# Side-chain changes in a minibinder against an actinomycete EF-hand protein

The target is a Ca2+-binding EF-hand superfamily protein from Actinomycetes, or possibly one domain of it.

Target sequence: MTTALLKTKHDKLFDLLDYDGNGAIELADFEQLAADLVKAGTDNPHAQSAEAVFSAYRRAFERFAAHADTDRDGTIDRDEFHAAMATQADREARFDDIWGPTCDVEFDNVDVDGDGKLDRDEFATLMAGFGQTPVAASAGFDRLATDGAISREAYHQAWKTYVSSDDVTAGANAMMA

Starting 66-residue binder: SNSPAAQERRAELRAKISDVKEIIEFLIDLLESGAVTDPETRSEISDFIDDLKGRLKRFEDQLAQV

Folding the sequences together gives this model.
Amino acid sequence: MTTALLKTKHDKLFDLLDYDGNGAIELADFEQLAADLVKAGTDNPHAQSAEAVFSAYRRAFERFAAHADTDRDGTIDRDEFHAAMATQADREARFDDIWGPTCDVEFDNVDVDGDGKLDRDEFATLMAGFGQTPVAASAGFDRLATDGAISREAYHQAWKTYVSSDDVTAGANAMMA
Amino acid sequence: SNSPAAQERRAELRAKISDVKEIIEFLIDLLESGAVTDPETRSEISDFIDDLKGRLKRFEDQLAQV
């Protein structure tokens, strides 16, 4: 069911989320993402509130864990993560429910003029939060942008495609180098 | 130990310790500033700060053993 490309992409996501490298994703790892985002957005008047950001990540963890945390211990190990990703026959259909709000708070955090589009520098700033180097982010921008920008819808779709597609030629594979 | 691997591990741990301290300070300031008023969200941030302090202690203990 899961291809080698999808497994590699899912491993990169697990490694991102497992901040302290202990082999388990927990609520605190999602709270870390929220805290990093709020801190990065301190000076952006279009960034969503700290409450909205923490709520989005807490909700995402709770909804994903409801599916993935089969032994209900409050953590998601790598095997549970892969099983959840593999058994989502409609990963794209569930994406908006779980991850849509986090994509929105992420996008708003760097869209400094509020125009619903990210330029190259804004995208690089956003992707630095996912551990991407400026070089990797710039390469990803080249593959994802239309008319010199990445729209909110394109940002959502890029993550949706990254987690669900086995197409080796997809530009969305550049979301995590 | 002064091996290259031990020096790299110490540098990694020092960076993690610095990052965690910075986030703890940021979150404490966030709560004290009045920017977050919802009691449930304040409680959740407070609990996360406690978790971060535990994480910081573990990194500091690891650094002492390198």
């Amino acid at each position: 069911m899961t291809t080698a490309l999808l497994k590699t992409k899912h491993d990169k996501l697990f490694d991102l989320l497992d901040y302290d490298g202990n082999g388990a994703i927990e609520l605190a790892d999602f709270e870390q993402l929220a805290a990093d985002l709020v801190k990065a957005g301190t000076d952006n008047p279009h960034a969503q509130s700290a409450e909205a950001v923490f709520s989005a990540y807490r909700r995402a963890f709770e909804r994903f864990a409801a599916h993935a945390d089969t032994d209900r211990d409050g953590t998601i190990d790598r095997d549970e993560f892969h099983a959840a990703m593999a058994t989502q026959a409609d990963r794209e259909a569930r994406f908006d429910d779980i991850w849509g709000p986090t994509c929105d708070v992420e996008f708003d955090n760097v869209d400094v003029d509020g125009d619903g589009k990210l330029d190259r520098d804004e995208f690089a700033t956003l992707m630095a939060g996912f551990g991407q180097t400026p070089v990797a982010a710039s390469a990803g921008f080249d593959r994802l942008a239309t008319d010199g920008a990445i729209s909110r819808e394109a940002y959502h779709q890029a993550w949706k495609t990254y987690v669900s597609s086995d197409d080796v030629t997809a530009g969305a594979n550049a979301m995590m180098a | 130990s002064n091996s290259p691997a031990a020096q790299e591990r110490r540098a990694e741990l020092r960076a993690k310790i610095s990052d965690v301290k910075e986030i703890i300070e940021f979150l404490i300031d966030l709560l004290e500033s009045g920017a977050v008023t919802d009691p449930e969200t304040r409680s959740e941030i407070s609990d996360f700060i406690d978790d971060l302090k535990g994480r910081l202690k573990r990194f500091e203990d690891q650094l002492a053993q390198v």

The site spans a loop containing target Y19 and D20, a helical stretch from A28 to K39, and another from A50 to R58. The binder faces it with two helices and their connecting loop. All structures and binding outcomes here are computed, not measured. Changes always refer to binder residues.

## 1. L27T and T41V

This variant scores above the starting design and becomes the running best. On helix 1, L27 lies against target A35 and F54, whereas threonine only grazes A35. On helix 2, valine keeps the contact of T41 with target E51. Binder F48 now reaches target A35 and F54, perhaps using space the leucine vacates, although the two changes cannot be credited separately.

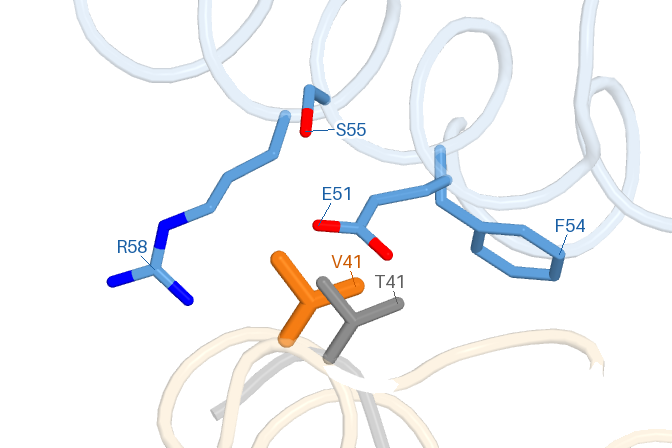
T41V near target E51, F54, S55 and R58, with the old side chain gray, the new one orange and target residues blue. Here and below, any dashes link polar atoms that lie close in one sampled model; the text counts only contacts that most of the models share.

## 2. F48Y and R58N

The pair is expected to give a much weaker binder than the running best. Binder F48 nestles among target A28, E31, Q32, A35 and F54. Tyrosine hydrogen-bonds to Q32 but loses A28 and F54, suggesting that its hydroxyl disturbs the ring's fit. Asparagine also gives up the faint contact of binder R58 with target D20.

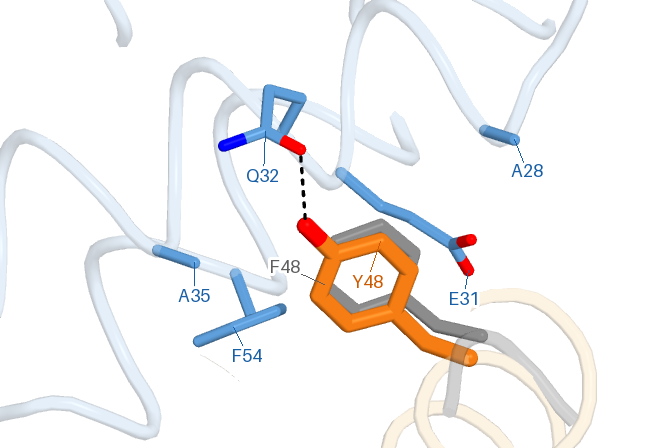
F48Y with target A28, E31, Q32, A35 and F54.

## 3. L52I and R58H

These helix 2 changes leave the score about level, and neither is kept. Leucine and isoleucine both just brush target Q32, while histidine loses the marginal contact with target D20. Both positions appear peripheral.

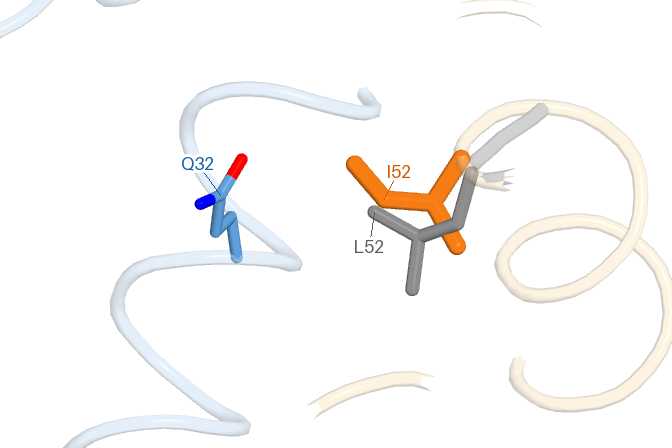
L52I beside target Q32.

## 4. E22Q and F48W

The variant scores far below the running best. Binder E22 only skims target K39, whereas F48 is closely surrounded by the target. The variant has no reliable modelled placement, so its contacts are unknown. Tryptophan may be too bulky, although the lost charge at position 22 could contribute.

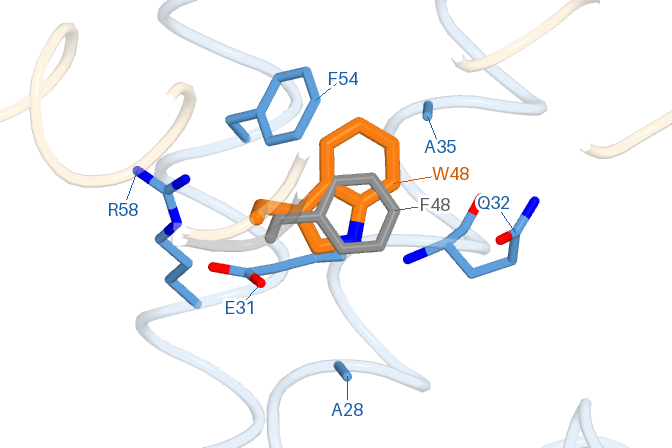
F48W with target A28, E31, Q32, A35, F54 and R58.

## 5. E12W and I23T

A stronger binder is expected, and both helix 1 changes join the running best. Binder E12 has no lasting contact, but tryptophan rests against target D20. Threonine trades the packing of I23 on target A35 and D36 for a hydrogen bond to target Q32, which binder R55 stops bonding to. Added surface, a well-placed hydroxyl or both may explain the gain.

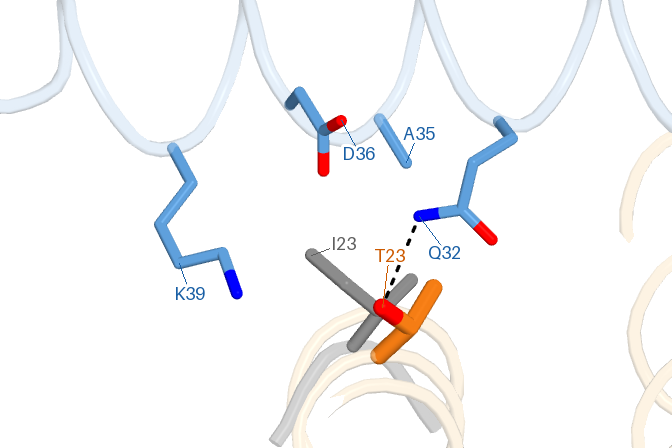
I23T with target Q32, A35, D36 and K39.

## 6. F26Y and F48K

Together these score far below the running best. Binder F26 covers target V38 and K39, and F48 sits between the two target stretches. No dependable pose emerges for the variant. Lysine puts a flexible, charged chain where a nonpolar ring packed, a plausible cost, but the tyrosine's share is unknown.

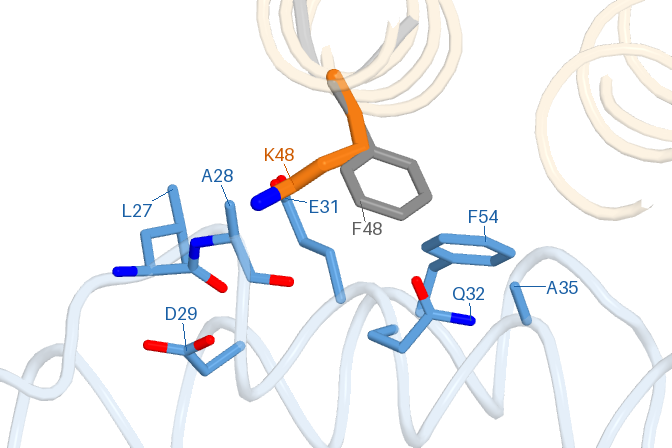
F48K laid onto the earlier design's pose, with target L27, A28, D29, E31, Q32, A35 and F54.

## 7. T23Q and F48Y

This variant is expected to be a much weaker binder. The longer glutamine swaps the hydrogen bond to target Q32 for one to target D36 and touches A35. Tyrosine again bonds to Q32 and loses target F54. The repeat points to the hydroxyl as a liability, although F48Y is never tested alone.

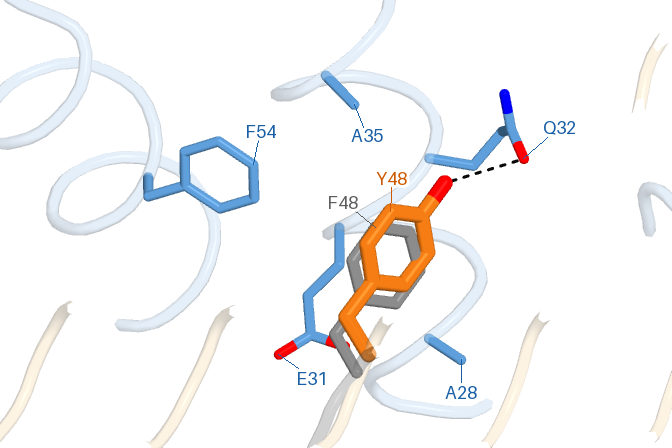
F48Y among target A28, E31, Q32, A35 and F54.

## 8. F26Y and I45R

The score falls far below that of the running best. Binder I45 packs against target F54, and F26 against target V38 and K39. Both changes add polarity to these packed surfaces, which could be unfavorable. The variant cannot be placed with confidence, so contacts cannot show which matters more.

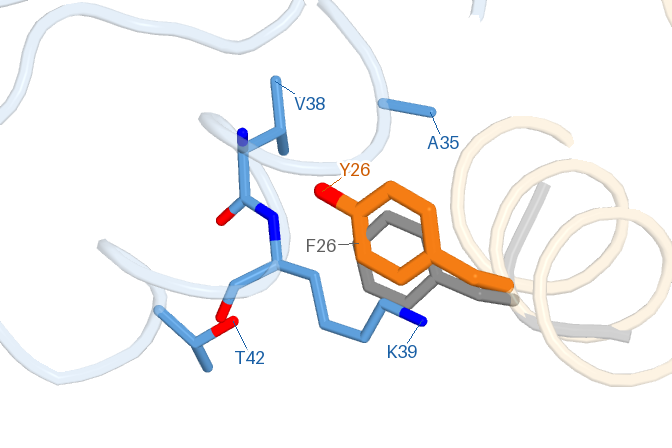
F26Y laid onto the earlier design's pose, with target A35, V38, K39 and T42.

## 9. V36H and F48H

A much weaker binder is expected. V36, in the binder's loop, lightly touches target A50 and E51, and the variant's binding position is uncertain. Histidine keeps a ring at position 48, but a smaller, more polar one that may replace phenylalanine poorly. V36H may add to the loss.

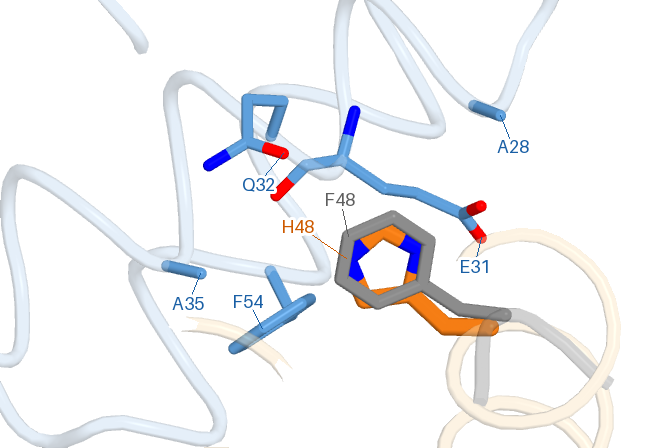
F48H laid onto the earlier design's pose, with target A28, E31, Q32, A35 and F54.

## 10. E44Y and F59T

This helix 2 pair scores far below the running best. Tyrosine contacts target E31, F54 and R58 but cannot keep the salt bridge from binder E44 to R58. Threonine abandons the packing of F59 on target Y19 and D20, and binder K16 also loses hold of Y19. The new contacts apparently do not offset these losses.

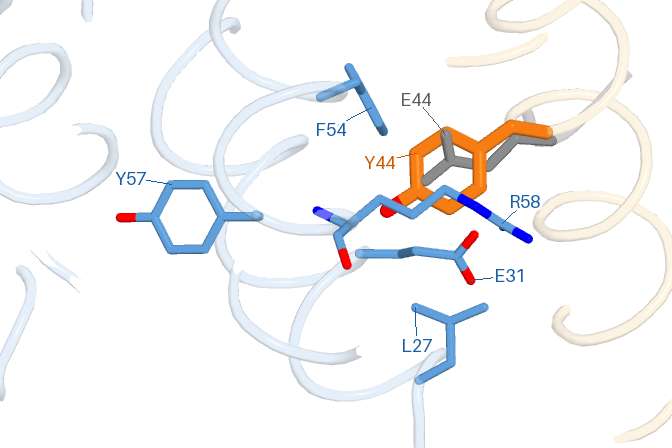
E44Y with target L27, E31, F54, Y57 and R58.

## 11. T23S and R55F

The variant is expected to be a much weaker binder. Serine preserves the hydrogen bond to target Q32. Binder R55 lies on target Y19 and forms salt bridges with target E26 and D29, whereas phenylalanine touches Y19, D20 and A28 without pairing any charge. The lost salt bridges are the likelier cause.

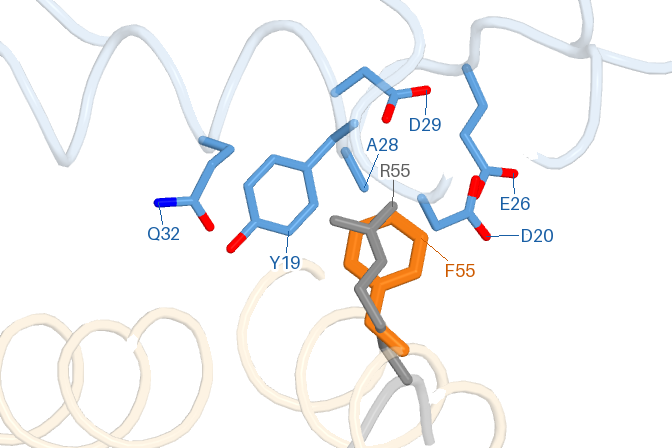
R55F with target Y19, D20, E26, A28, D29 and Q32.

## 12. E40S and F59Q

This variant scores below the running best. Neither glutamate nor serine at position 40 holds a steady target contact. Glutamine loses the packing of F59 on target Y19 and D20, while binder R55 slips from target Y19 and E26. As in variant 10, removing this ring seems to loosen the neighboring interface.

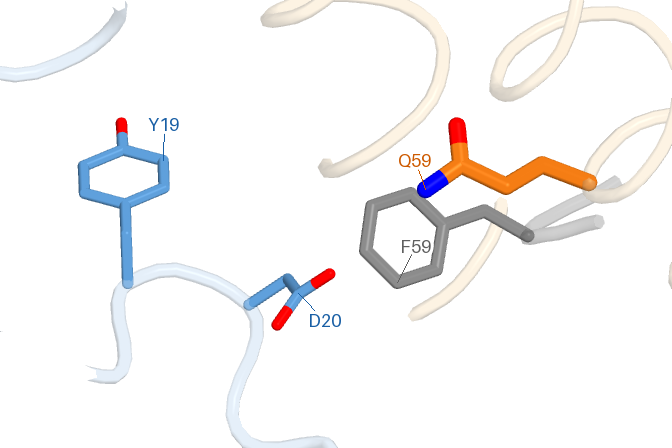
F59Q beside target Y19 and D20.

## 13. V20I and R55E

These changes are expected to give a weaker binder. Isoleucine on helix 1 loses the contact of V20 with target Y19. Glutamate forfeits the salt bridges of R55 and brings a negative charge near target D20, consistent with this acidic patch preferring a positive partner. The contacts do not explain why the drop is milder than in variant 11.

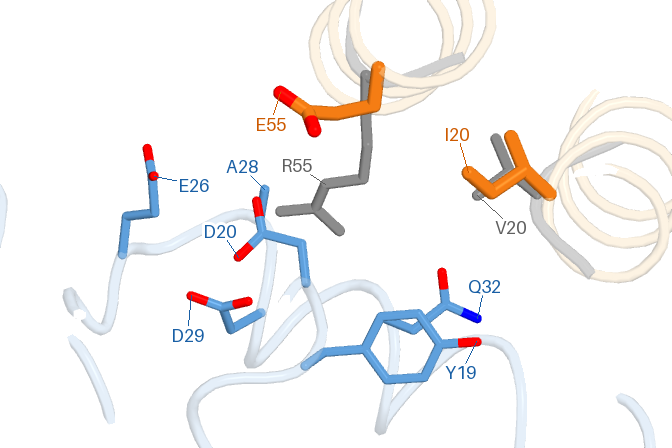
R55E and V20I with target Y19, D20, E26, A28, D29 and Q32.

## 14. V41E and E44K

The score is essentially unchanged, so the running best stands. Lysine replaces the salt bridge from binder E44 to target R58 with a like-charge approach. Meanwhile, glutamate at position 41 leaves target E51 and pairs with R58. Relocating the salt bridge may compensate for the charge reversal.

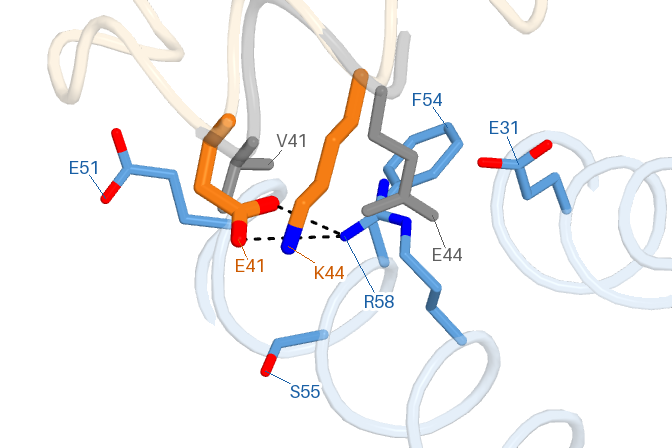
E44K and V41E with target E31, E51, F54, S55 and R58.

## 15. K16R and V20T

This helix 1 pair scores above the running best and is kept. Like lysine, arginine lies against target Y19 and hydrogen-bonds to its backbone. Threonine touches Y19 more lightly than valine does. The contacts offer no clear reason for the gain, though arginine's flat guanidinium group may suit the aromatic ring.

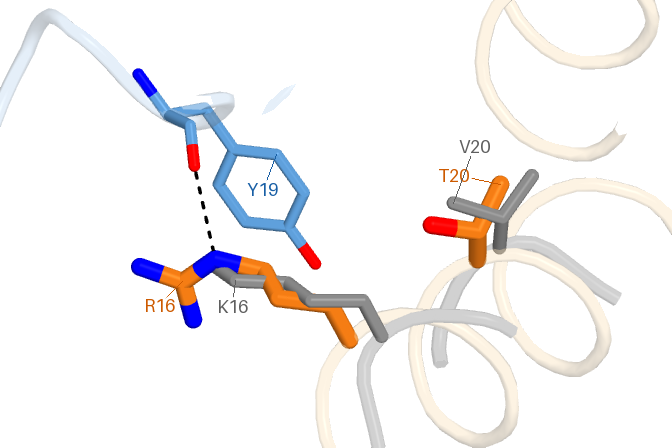
K16R and V20T beside target Y19.

## The final design and what the target favors

Variant 15 is the best overall, carrying E12W, K16R, V20T, I23T, L27T and T41V. Its modelled interface is confident, and it is expected to be a much stronger binder than the starting design.

Final sequence: SNSPAAQERRAWLRARISDTKETIEFTIDLLESGAVTDPEVRSEISDFIDDLKGRLKRFEDQLAQV

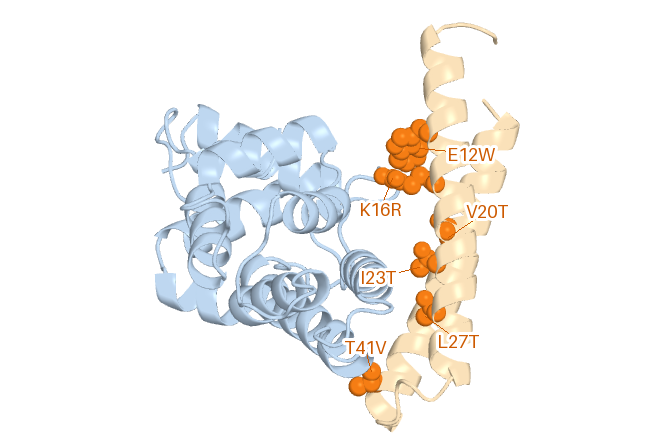
The final complex, with the target pale blue, the binder pale orange and side chains that differ from the start as orange spheres.

The predictions favor a nonpolar center, with binder F48 among target A28, E31, Q32 and F54, I45 against F54, and F26 over V38 and K39. Every variant replacing one of these scores far lower, though always alongside a second change. Nearby, the best design uses small side chains: T23 bonding to target Q32, T27, and V41 against target E51.

Around target Y19 and D20, the predictions favor broad side chains, namely binder W12, R16 and F59, with the smaller T20 alongside. They also favor arginine at binder position 55 for target D29, and an acid within reach of target R58, from position 44 or apparently 41.

The changes they suggest avoiding are added polarity or bulk in the center, loss of the ring at position 59, and loss of the positive charge at position 55.